Engineer: How does a nanobody grip a helical surface where greasy side chains lie among lysines, arginines and glutamates? That is the problem posed by this LTXXQ motif family protein from Flavobacterium.

The target is: MKKILAIFTFMLAFSLSAQAQDKKVSPESKGRQEAVELVDYLKLNSSDLENFSKLFQYKHEMMADPNLSAERKKEVSVIMERKIEGTLEPAQMEKLRANKALLEKLTH

The starting nanobody is: QVQLVESGGGLVQPGGRLRLSCAASGFTLLLDAMQWYRQSPGTERELVAAIDLIIGSTDYGDSVKGRFTISRDNAKTTVYLEMNSLKPEDTATYYCSAETLTGTYWGRGTQVTVSS

Predicted starting complex, target first:
Amino acid sequence: MKKILAIFTFMLAFSLSAQAQDKKVSPESKGRQEAVELVDYLKLNSSDLENFSKLFQYKHEMMADPNLSAERKKEVSVIMERKIEGTLEPAQMEKLRANKALLEKLTH
Amino acid sequence: QVQLVESGGGLVQPGGRLRLSCAASGFTLLLDAMQWYRQSPGTERELVAAIDLIIGSTDYGDSVKGRFTISRDNAKTTVYLEMNSLKPEDTATYYCSAETLTGTYWGRGTQVTVSS
């Protein structure tokens, strides 16, 4: 608990510097933040953090594309859930599905 | 209009190298993954290498691990197969495939022949 709070405090200070460059790193930063949230929720290891950071960065890049159609956005959401499920063990995926708000956030 | 076009095959001596390319065009759905398969006459098609186009993870058939490397060029939706230390048993037609949410698409193949 206290170590997690210290990590968030340190990341907040780092985020203040990143906020000055917000437009340049927004999908990467959003993706990493979502990966940290998932890793903390499911108690995953650090190697999962890198893979999920790349996955969620991709989602944010696609969703931020002004030329992306609504049908394409639906495809992205389906792909996100499929990739999450393929990475997690069945019990982990079941726990994530029980947190509908988090799953919605990570796939949209 | 959907196409996967393989290139880079040819005749090479044992111990040689080749670099195959597979260019995807005309796809209206997102590409999820791409693979290389190979087939010799009288055999079943076998997986050589696969790459996840989103996170970049790779997988290889046991007979090519350590010798072949799959990679991608996201800007052109192209994947490559670097083939090193080629052996006569690598002789085959090499096929590219691409995965979408609704199905798997195949190229026409490129011939690789490893012979002295």
């Amino acid at each position: 608990m206290k170590k997690i709070l210290a990590i968030f405090t340190f990341m907040l200070a780092f985020s203040l510097s990143a906020q000055a460059q917000d437009k340049k790193v927004s999908p990467e930063s959003k993706g990493r933040q979502e990966a940290v949230e998932l890793v903390d929720y499911l108690k995953l290891n650090s190697s999962d953090l890198e893979n999920f950071s790349k996955l969620f960065q991709y989602k944010h890049e696609m969703m931020a594309d002004p030329n992306l159609s609504a049908e394409r956005k639906k495809e992205v959401s389906v792909i996100m859930e499929r990739k999450i499920e393929g990475t997690l063990e069945p019990a982990q995926m079941e726990k994530l599905r029980a947190n509908k708000a988090l799953l919605e956030k990570l796939t949209h | 209009q959907v196409q996967l076009v393989e290139s880079g095959g040819g005749l090479v001596q044992p111990g040689g190298r080749l670099r195959l390319s597979c260019a995807a065009s005309g796809f209206t759905l997102l590409l999820d993954a791409m693979q290389w398969y190979r087939q010799s006459p009288g055999t079943e098609r076998e997986l050589v290498a696969a790459i996840d186009l989103i996170i970049g993870s790779t997988d290889y058939g046991d007979s090519v691990k350590g010798r072949f490397t799959i990679s991608r060029d996201n800007a052109k939706t192209t994947v490559y197969l670097e083939m090193n230390s080629l052996k006569p048993e690598d002789t085959a037609t090499y096929y590219c495939s691409a995965e979408t949410l609704t199905g798997t698409y195949w190229g026409r193949g490129t011939q690789v022949t490893v012979s002295s």

Analyst: It has to cover the nonpolar patches without stranding the charges. Numbering runs sequentially along each chain. The structures and binding effects here, however believable, are computed rather than measured.

Engineer: What does L101P do in the binder's CDR3?

Analyst: It gives a predicted gain and becomes the parent sequence. Proline keeps leucine's packing against the target's E75, V78 and I79, and adds a backbone hydrogen bond to R82. The binder's D32 also gains contacts with target I79 and K83. The ring may steady the loop in a useful shape.

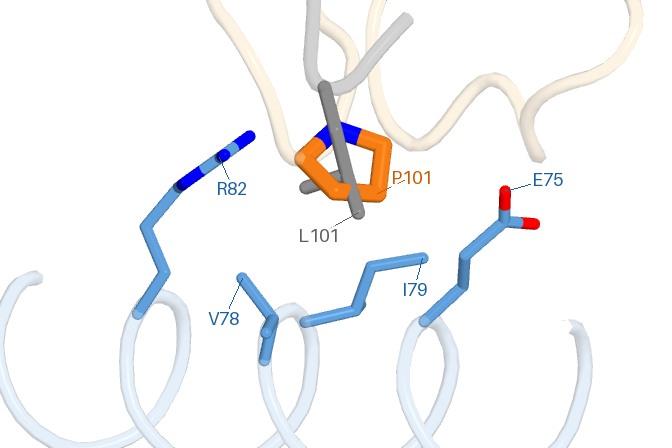
L101P beside target E75, V78, I79 and R82, with the old side chain gray, the new one orange and target residues blue. Only one of the repeated predictions is pictured each time, with dashes for its possible hydrogen bonds; some don't hold up in repeat predictions, and the text doesn't count them.

Engineer: And L30I, in CDR1?

Analyst: The modelled interaction gets stronger, so this edit is carried forward. Isoleucine keeps the packing on target R72 and I79 and the backbone hydrogen bond to E75, but gives up leucine's packing on M62, E75 and V76. The binder's D52 gains packing on target K83. These contacts alone don't explain the improvement.

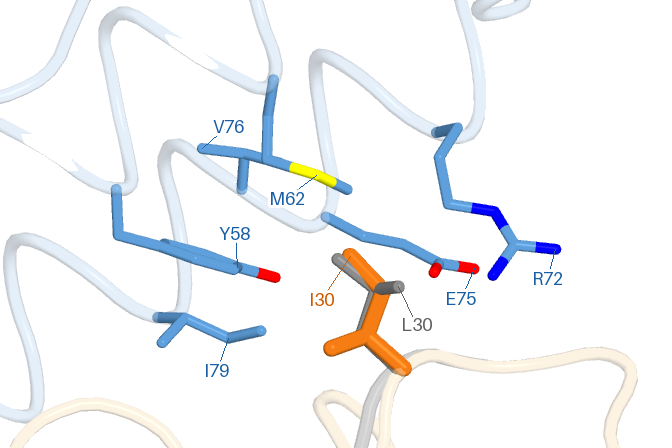
L30I with target M62, R72, E75, V76 and I79.

Engineer: What about T28L, in the same loop?

Analyst: That is a large predicted loss. The backbone hydrogen bond from position 28 to target R72 survives, while the binder's I55 loses its packing on target L55. A bulkier, nonpolar side chain may shift the binder, though the local contacts show no cause.

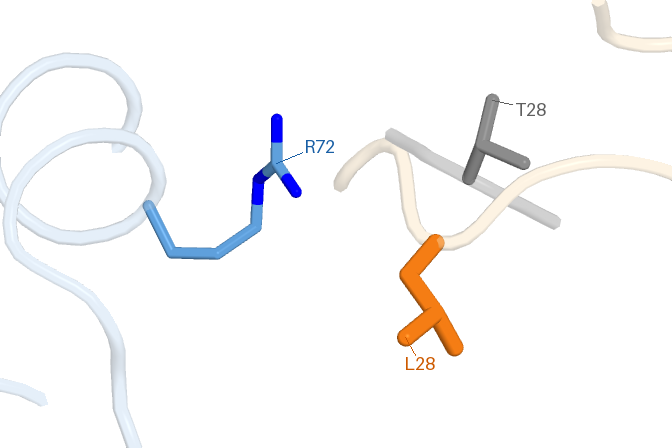
L28 of the T28L variant beside target R72.

Engineer: How does I30H fare?

Analyst: It is a far poorer predicted binder. Isoleucine's contacts with target R72, E75 and I79 disappear, and histidine only grazes Y58 and M62. A flat, polar ring seems ill suited to this spot.

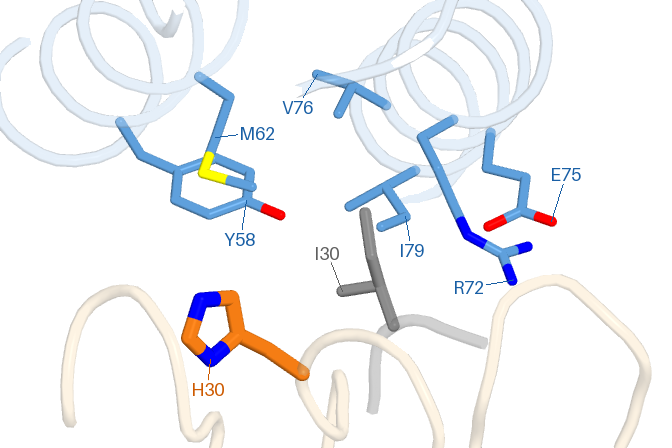
I30H among target Y58, M62, R72, E75 and I79.

Engineer: Suppose L29R/D32Q/I55Q come together, spanning CDR1 and CDR2.

Analyst: Predicted binding is about level, and the parent sequence stays. Where leucine only brushed the target, R29 forms a salt bridge with E75, though close to the like charge of R72. Q32 keeps I79 but loses aspartate's salt bridges to R82 and K83. Q55 packs on target K54 and L55 and hydrogen bonds to the backbone of N51. The binder's T28 and I30 both let go of R72. Gains and losses may be cancelling.

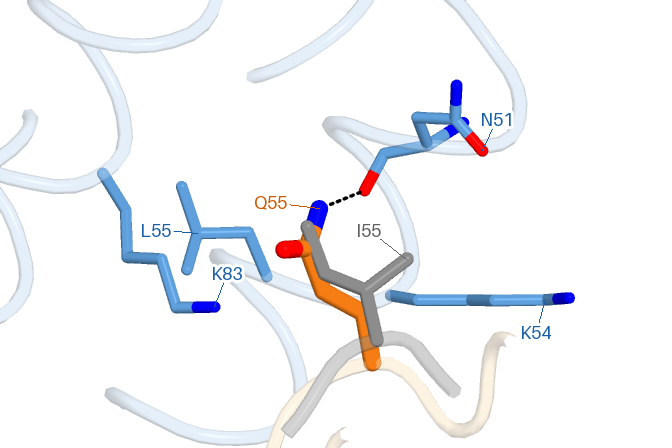
I55Q, one of this variant's edits, with target N51, K54, L55 and K83.

Engineer: What happens with I55S by itself?

Analyst: The modelled interaction gets much weaker. The binder's isoleucine rests against target N51 and L55, whereas serine holds no lasting contact. It is probably too short and polar to cover that patch.

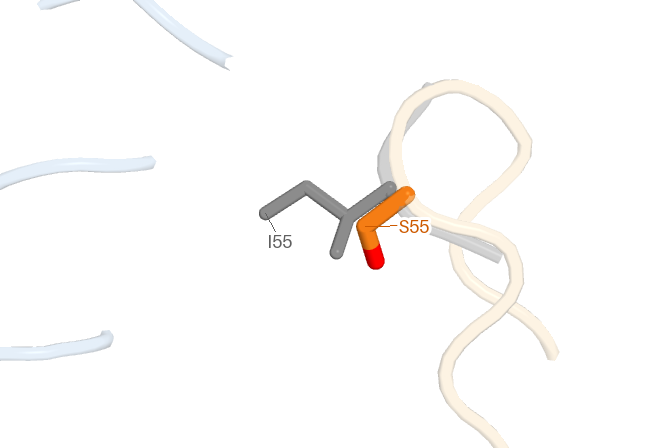
I55S, with the old binder laid onto the new pose and no target residue near enough to draw.

Engineer: And D52W, also in CDR2?

Analyst: It is expected to be a much weaker binder. Aspartate packs against target K83 and forms a salt bridge with it; the tryptophan variant has no reliable placement. Both the lost charge and the added bulk could contribute.

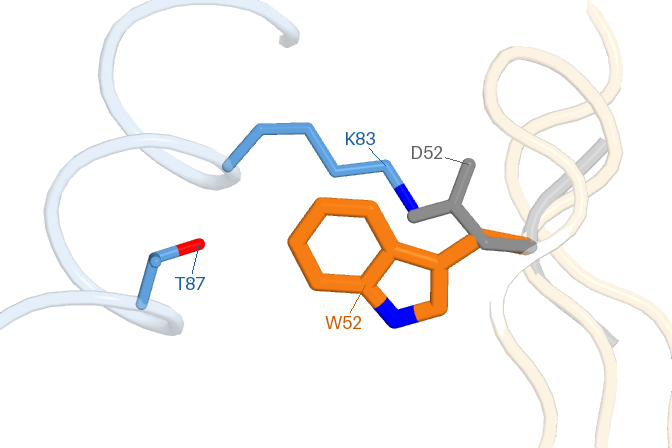
D52W near target K83 and T87.

Engineer: What about D52E?

Analyst: This brings a large predicted loss, and the binding geometry is again uncertain. Glutamate keeps the charge but is one carbon longer, so the pairing with target K83 appears to depend on aspartate's reach as well.

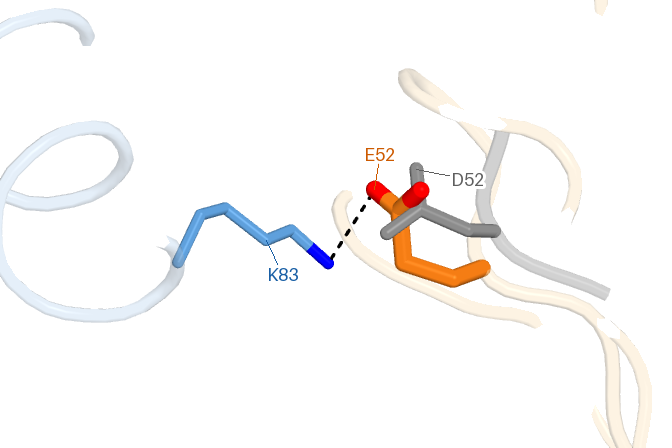
D52E beside target K83.

Engineer: How does I55Q do alone?

Analyst: It is a far poorer predicted binder. No trustworthy arrangement replaces isoleucine's packing on target N51 and L55. Since glutamine is tolerated in L29R/D32Q/I55Q, its effect seems to depend on the accompanying edits.

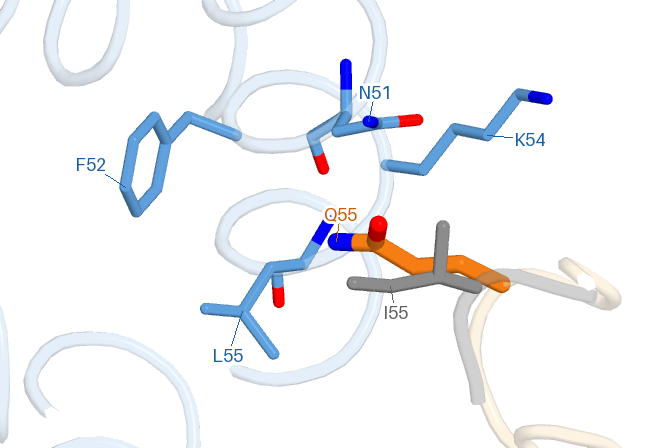
I55Q laid onto the earlier design's pose, with target N51, F52, K54 and L55.

Engineer: And I55V?

Analyst: Predicted binding is essentially unchanged, so isoleucine stays. Valine holds on to target L55 and trades N51 for K54. A slightly smaller branched hydrocarbon apparently covers the patch about as well.

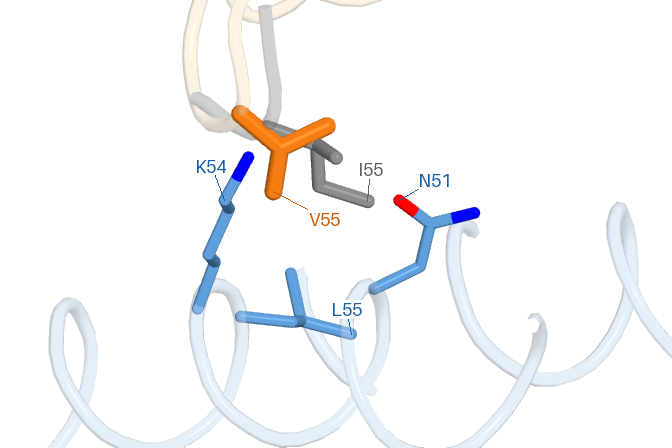
I55V with target N51, K54 and L55.

Engineer: What does I55N do?

Analyst: The modelled interaction gets far weaker. Asparagine loses target N51 and L55 and just skims K54. The binder's I30 and D52 also lose packing on target R72 and K83. Its size is close to isoleucine's, so polarity or shape is the likelier problem.

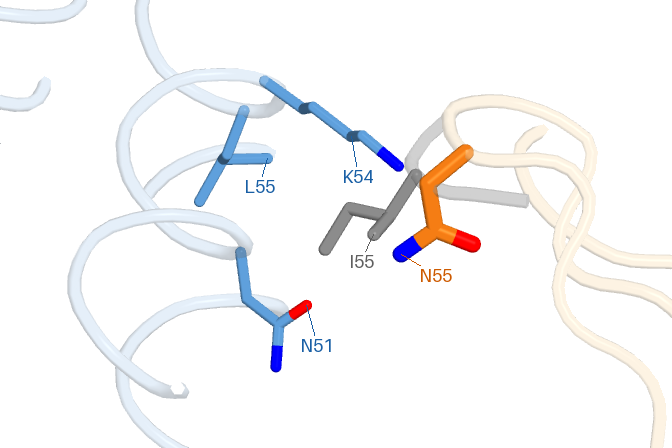
I55N with target N51, K54 and L55.

Engineer: In CDR1, what comes of T28G/I30L/D32G?

Analyst: The result is a large predicted loss. G28 drops the hydrogen bond to target R72, L30 leaves R72, E75 and I79 for a glancing contact with Y58, and G32 forfeits the salt bridges to R82 and K83. The binder's I55 also comes off target L55. The glycines may loosen the loop, but no single edit can be blamed.

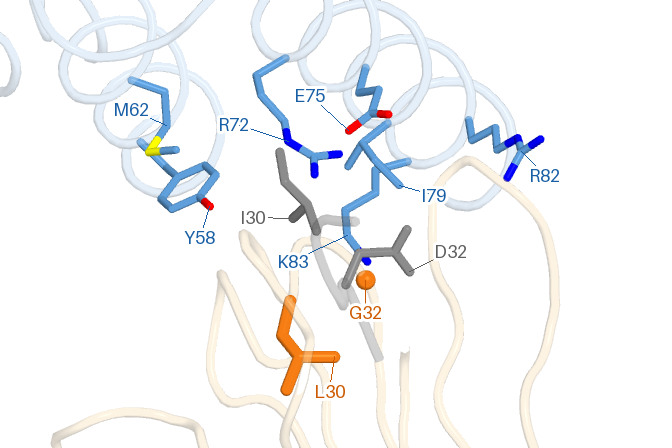
I30L and D32G with target Y58, R72, E75, I79, R82 and K83.

Engineer: And D32Q on its own?

Analyst: It is expected to bind much more weakly. Glutamine still lies against target I79, but the salt bridges to R82 and K83 go, as does the backbone hydrogen bond to K83. The binder's T100 loses its backbone hydrogen bond to R82 too. This basic patch seems to favor an acid; the new R29 salt bridge may offset its absence in L29R/D32Q/I55Q.

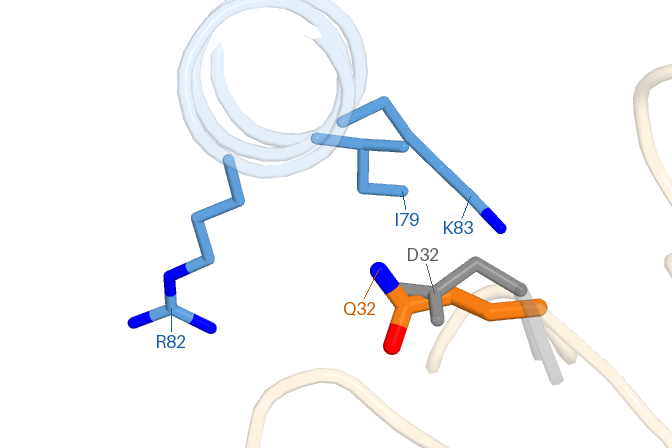
D32Q facing target I79, R82 and K83.

Engineer: What about I30N/D52E/P101A, one edit in each CDR?

Analyst: That variant is a much poorer predicted binder, with no dependable position on the target. It replaces both residues that flank target E75 and I79, along with the aspartate paired with K83. D52E is damaging alone, so the share of the others is unclear.

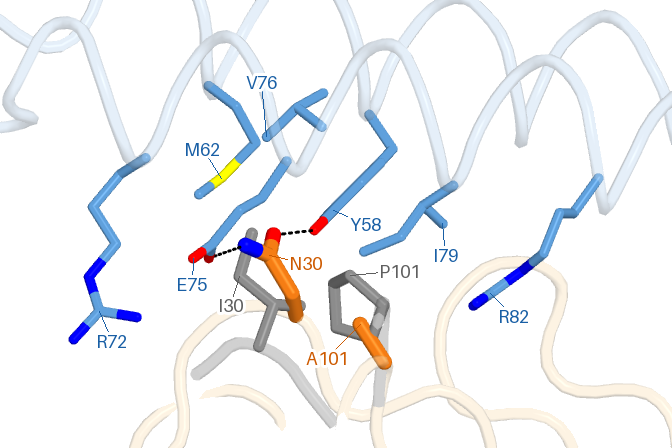
I30N and P101A with target R72, E75, V76, I79 and R82.

Engineer: How about I30S/E99S/P101L, across CDR1 and CDR3?

Analyst: The modelled interaction gets much weaker, and the placement is too uncertain to read contacts from. The binder's E99 has no stable contact to lose, and L101 is the starting residue. Removing isoleucine's packing on target R72 and I79 is a plausible cause, though it isn't isolated.

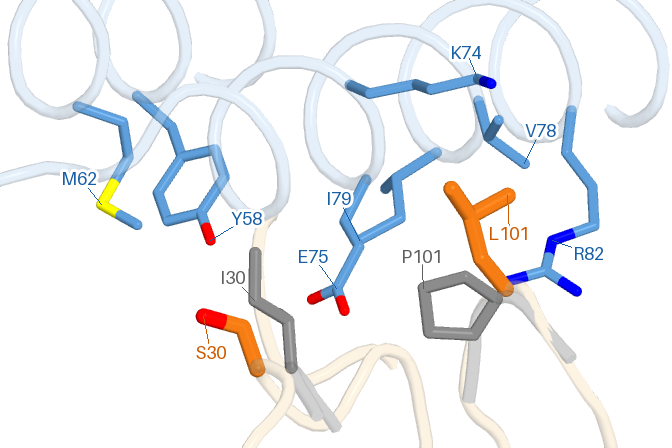
I30S and P101L laid onto the earlier design's pose, with target E75, V78, I79 and R82.

Engineer: And T28V/A33G/E99S, in those same loops?

Analyst: It shows a large predicted loss, without a convincing bound arrangement. In the parent sequence, T28 bonds through its backbone to target R72, A33 only brushes K83, and E99 makes no lasting contact. Valine resembles threonine without the hydroxyl, which might matter, but the edits can't be separated here.

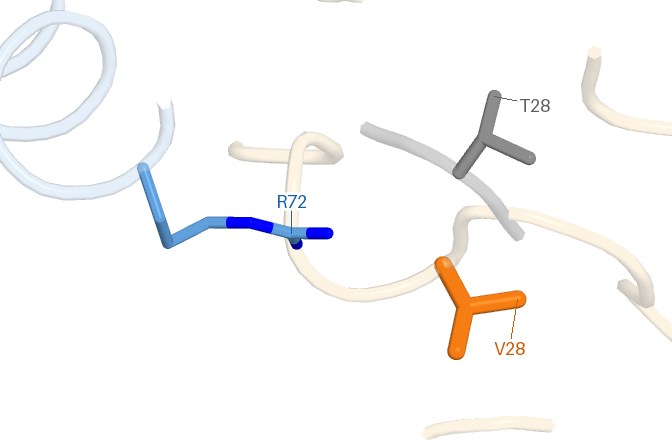
T28V laid onto the earlier design's pose, beside target R72.

Engineer: What does A33G/P101W/T102R do, again in CDR1 and CDR3?

Analyst: It is a better predicted binder and becomes the parent sequence. W101 keeps target E75 and V78, gives up I79, extends to E71 and K74, and bonds through its backbone to R82. R102 forms a salt bridge with E71, where threonine had no steady partner. G33 loses alanine's faint touch on K83, and the binder's T100 loses its bond to R82. A broad ring lying along charged side chains, next to a new ion pair, could explain the gain, but the credit belongs to the set.

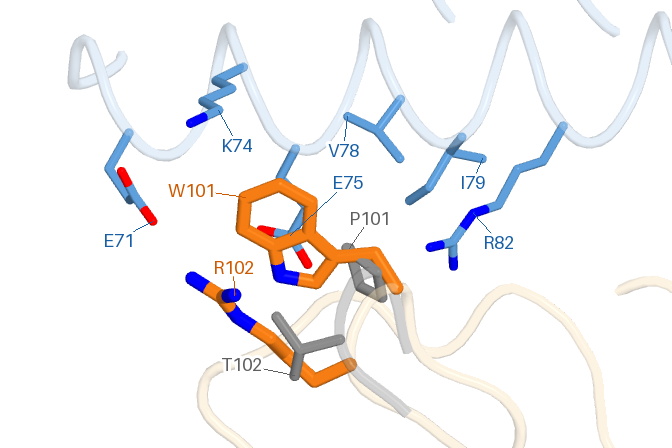
P101W and T102R with target E71, K74, E75, V78, I79 and R82.

Engineer: And E99S alone, in CDR3?

Analyst: There is no clear predicted change, and E99 is retained. Neither side chain engages the target steadily. That suggests the earlier losses involving E99S come from its companions, although the parent sequence differs now.

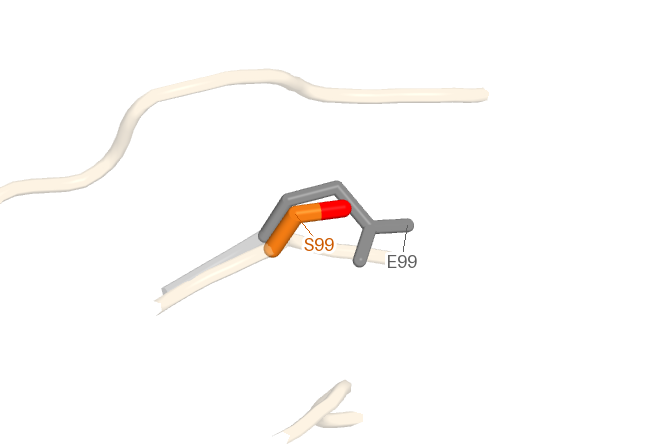
E99S, with no target residue close enough to be drawn.

Engineer: What about T28I/L29F/W101L, in CDR1 and CDR3?

Analyst: It is expected to be a far weaker binder. I28 keeps the backbone bond to target R72, and F29, like leucine, hardly reaches R72 or E75. L101 packs on E75, V78, I79 and R82, but loses E71, K74 and the hydrogen bond to R82. The binder's D32 loses its backbone bond to K83. The smaller side chain at 101 may hurt, as may replacing T28.

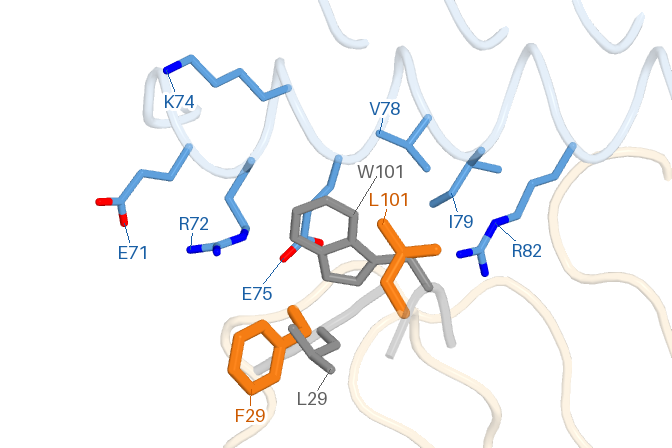
W101L and L29F with target E71, R72, K74, E75, V78, I79 and R82.

Engineer: Which design comes out best overall?

Analyst: The one carrying L30I/A33G/L101W/T102R. It is a far better predicted binder than the start, with a confidently modelled interface.

Its sequence is: QVQLVESGGGLVQPGGRLRLSCAASGFTLILDGMQWYRQSPGTERELVAAIDLIIGSTDYGDSVKGRFTISRDNAKTTVYLEMNSLKPEDTATYYCSAETWRGTYWGRGTQVTVSS

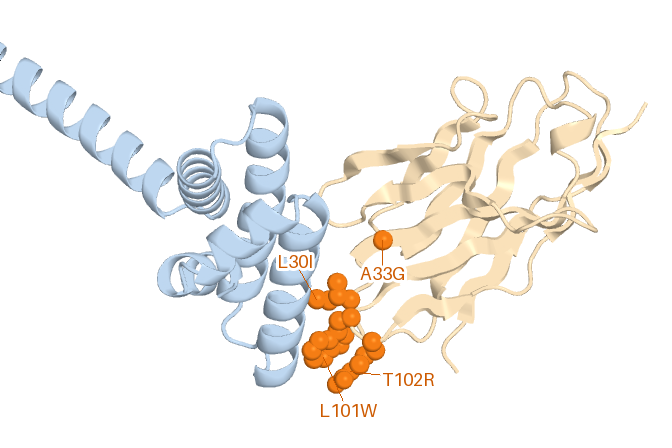
The final complex, with the target pale blue, the binder pale orange and side chains that differ from the start as orange spheres.

Engineer: So what does this target want from a binder?

Analyst: The predictions favor aspartates at binder positions 32 and 52, both paired with target K83, and isoleucine at 30 against R72, E75 and I79. CDR2 covers target L55 with branched hydrocarbons: I54, which goes unvaried, and isoleucine or valine at 55. In CDR3, they favor W101 across E71, K74, E75 and V78, with R102 pairing with E71, a combination seen only alongside G33. Threonine is best kept at 28, since every variant replacing it fares much worse, while 99 tolerates serine.

The edits to avoid are polar replacements at 30, lone polar replacements at 55, removing the charge at 32 without compensation, and anything longer or bulkier at 52, even with the same charge.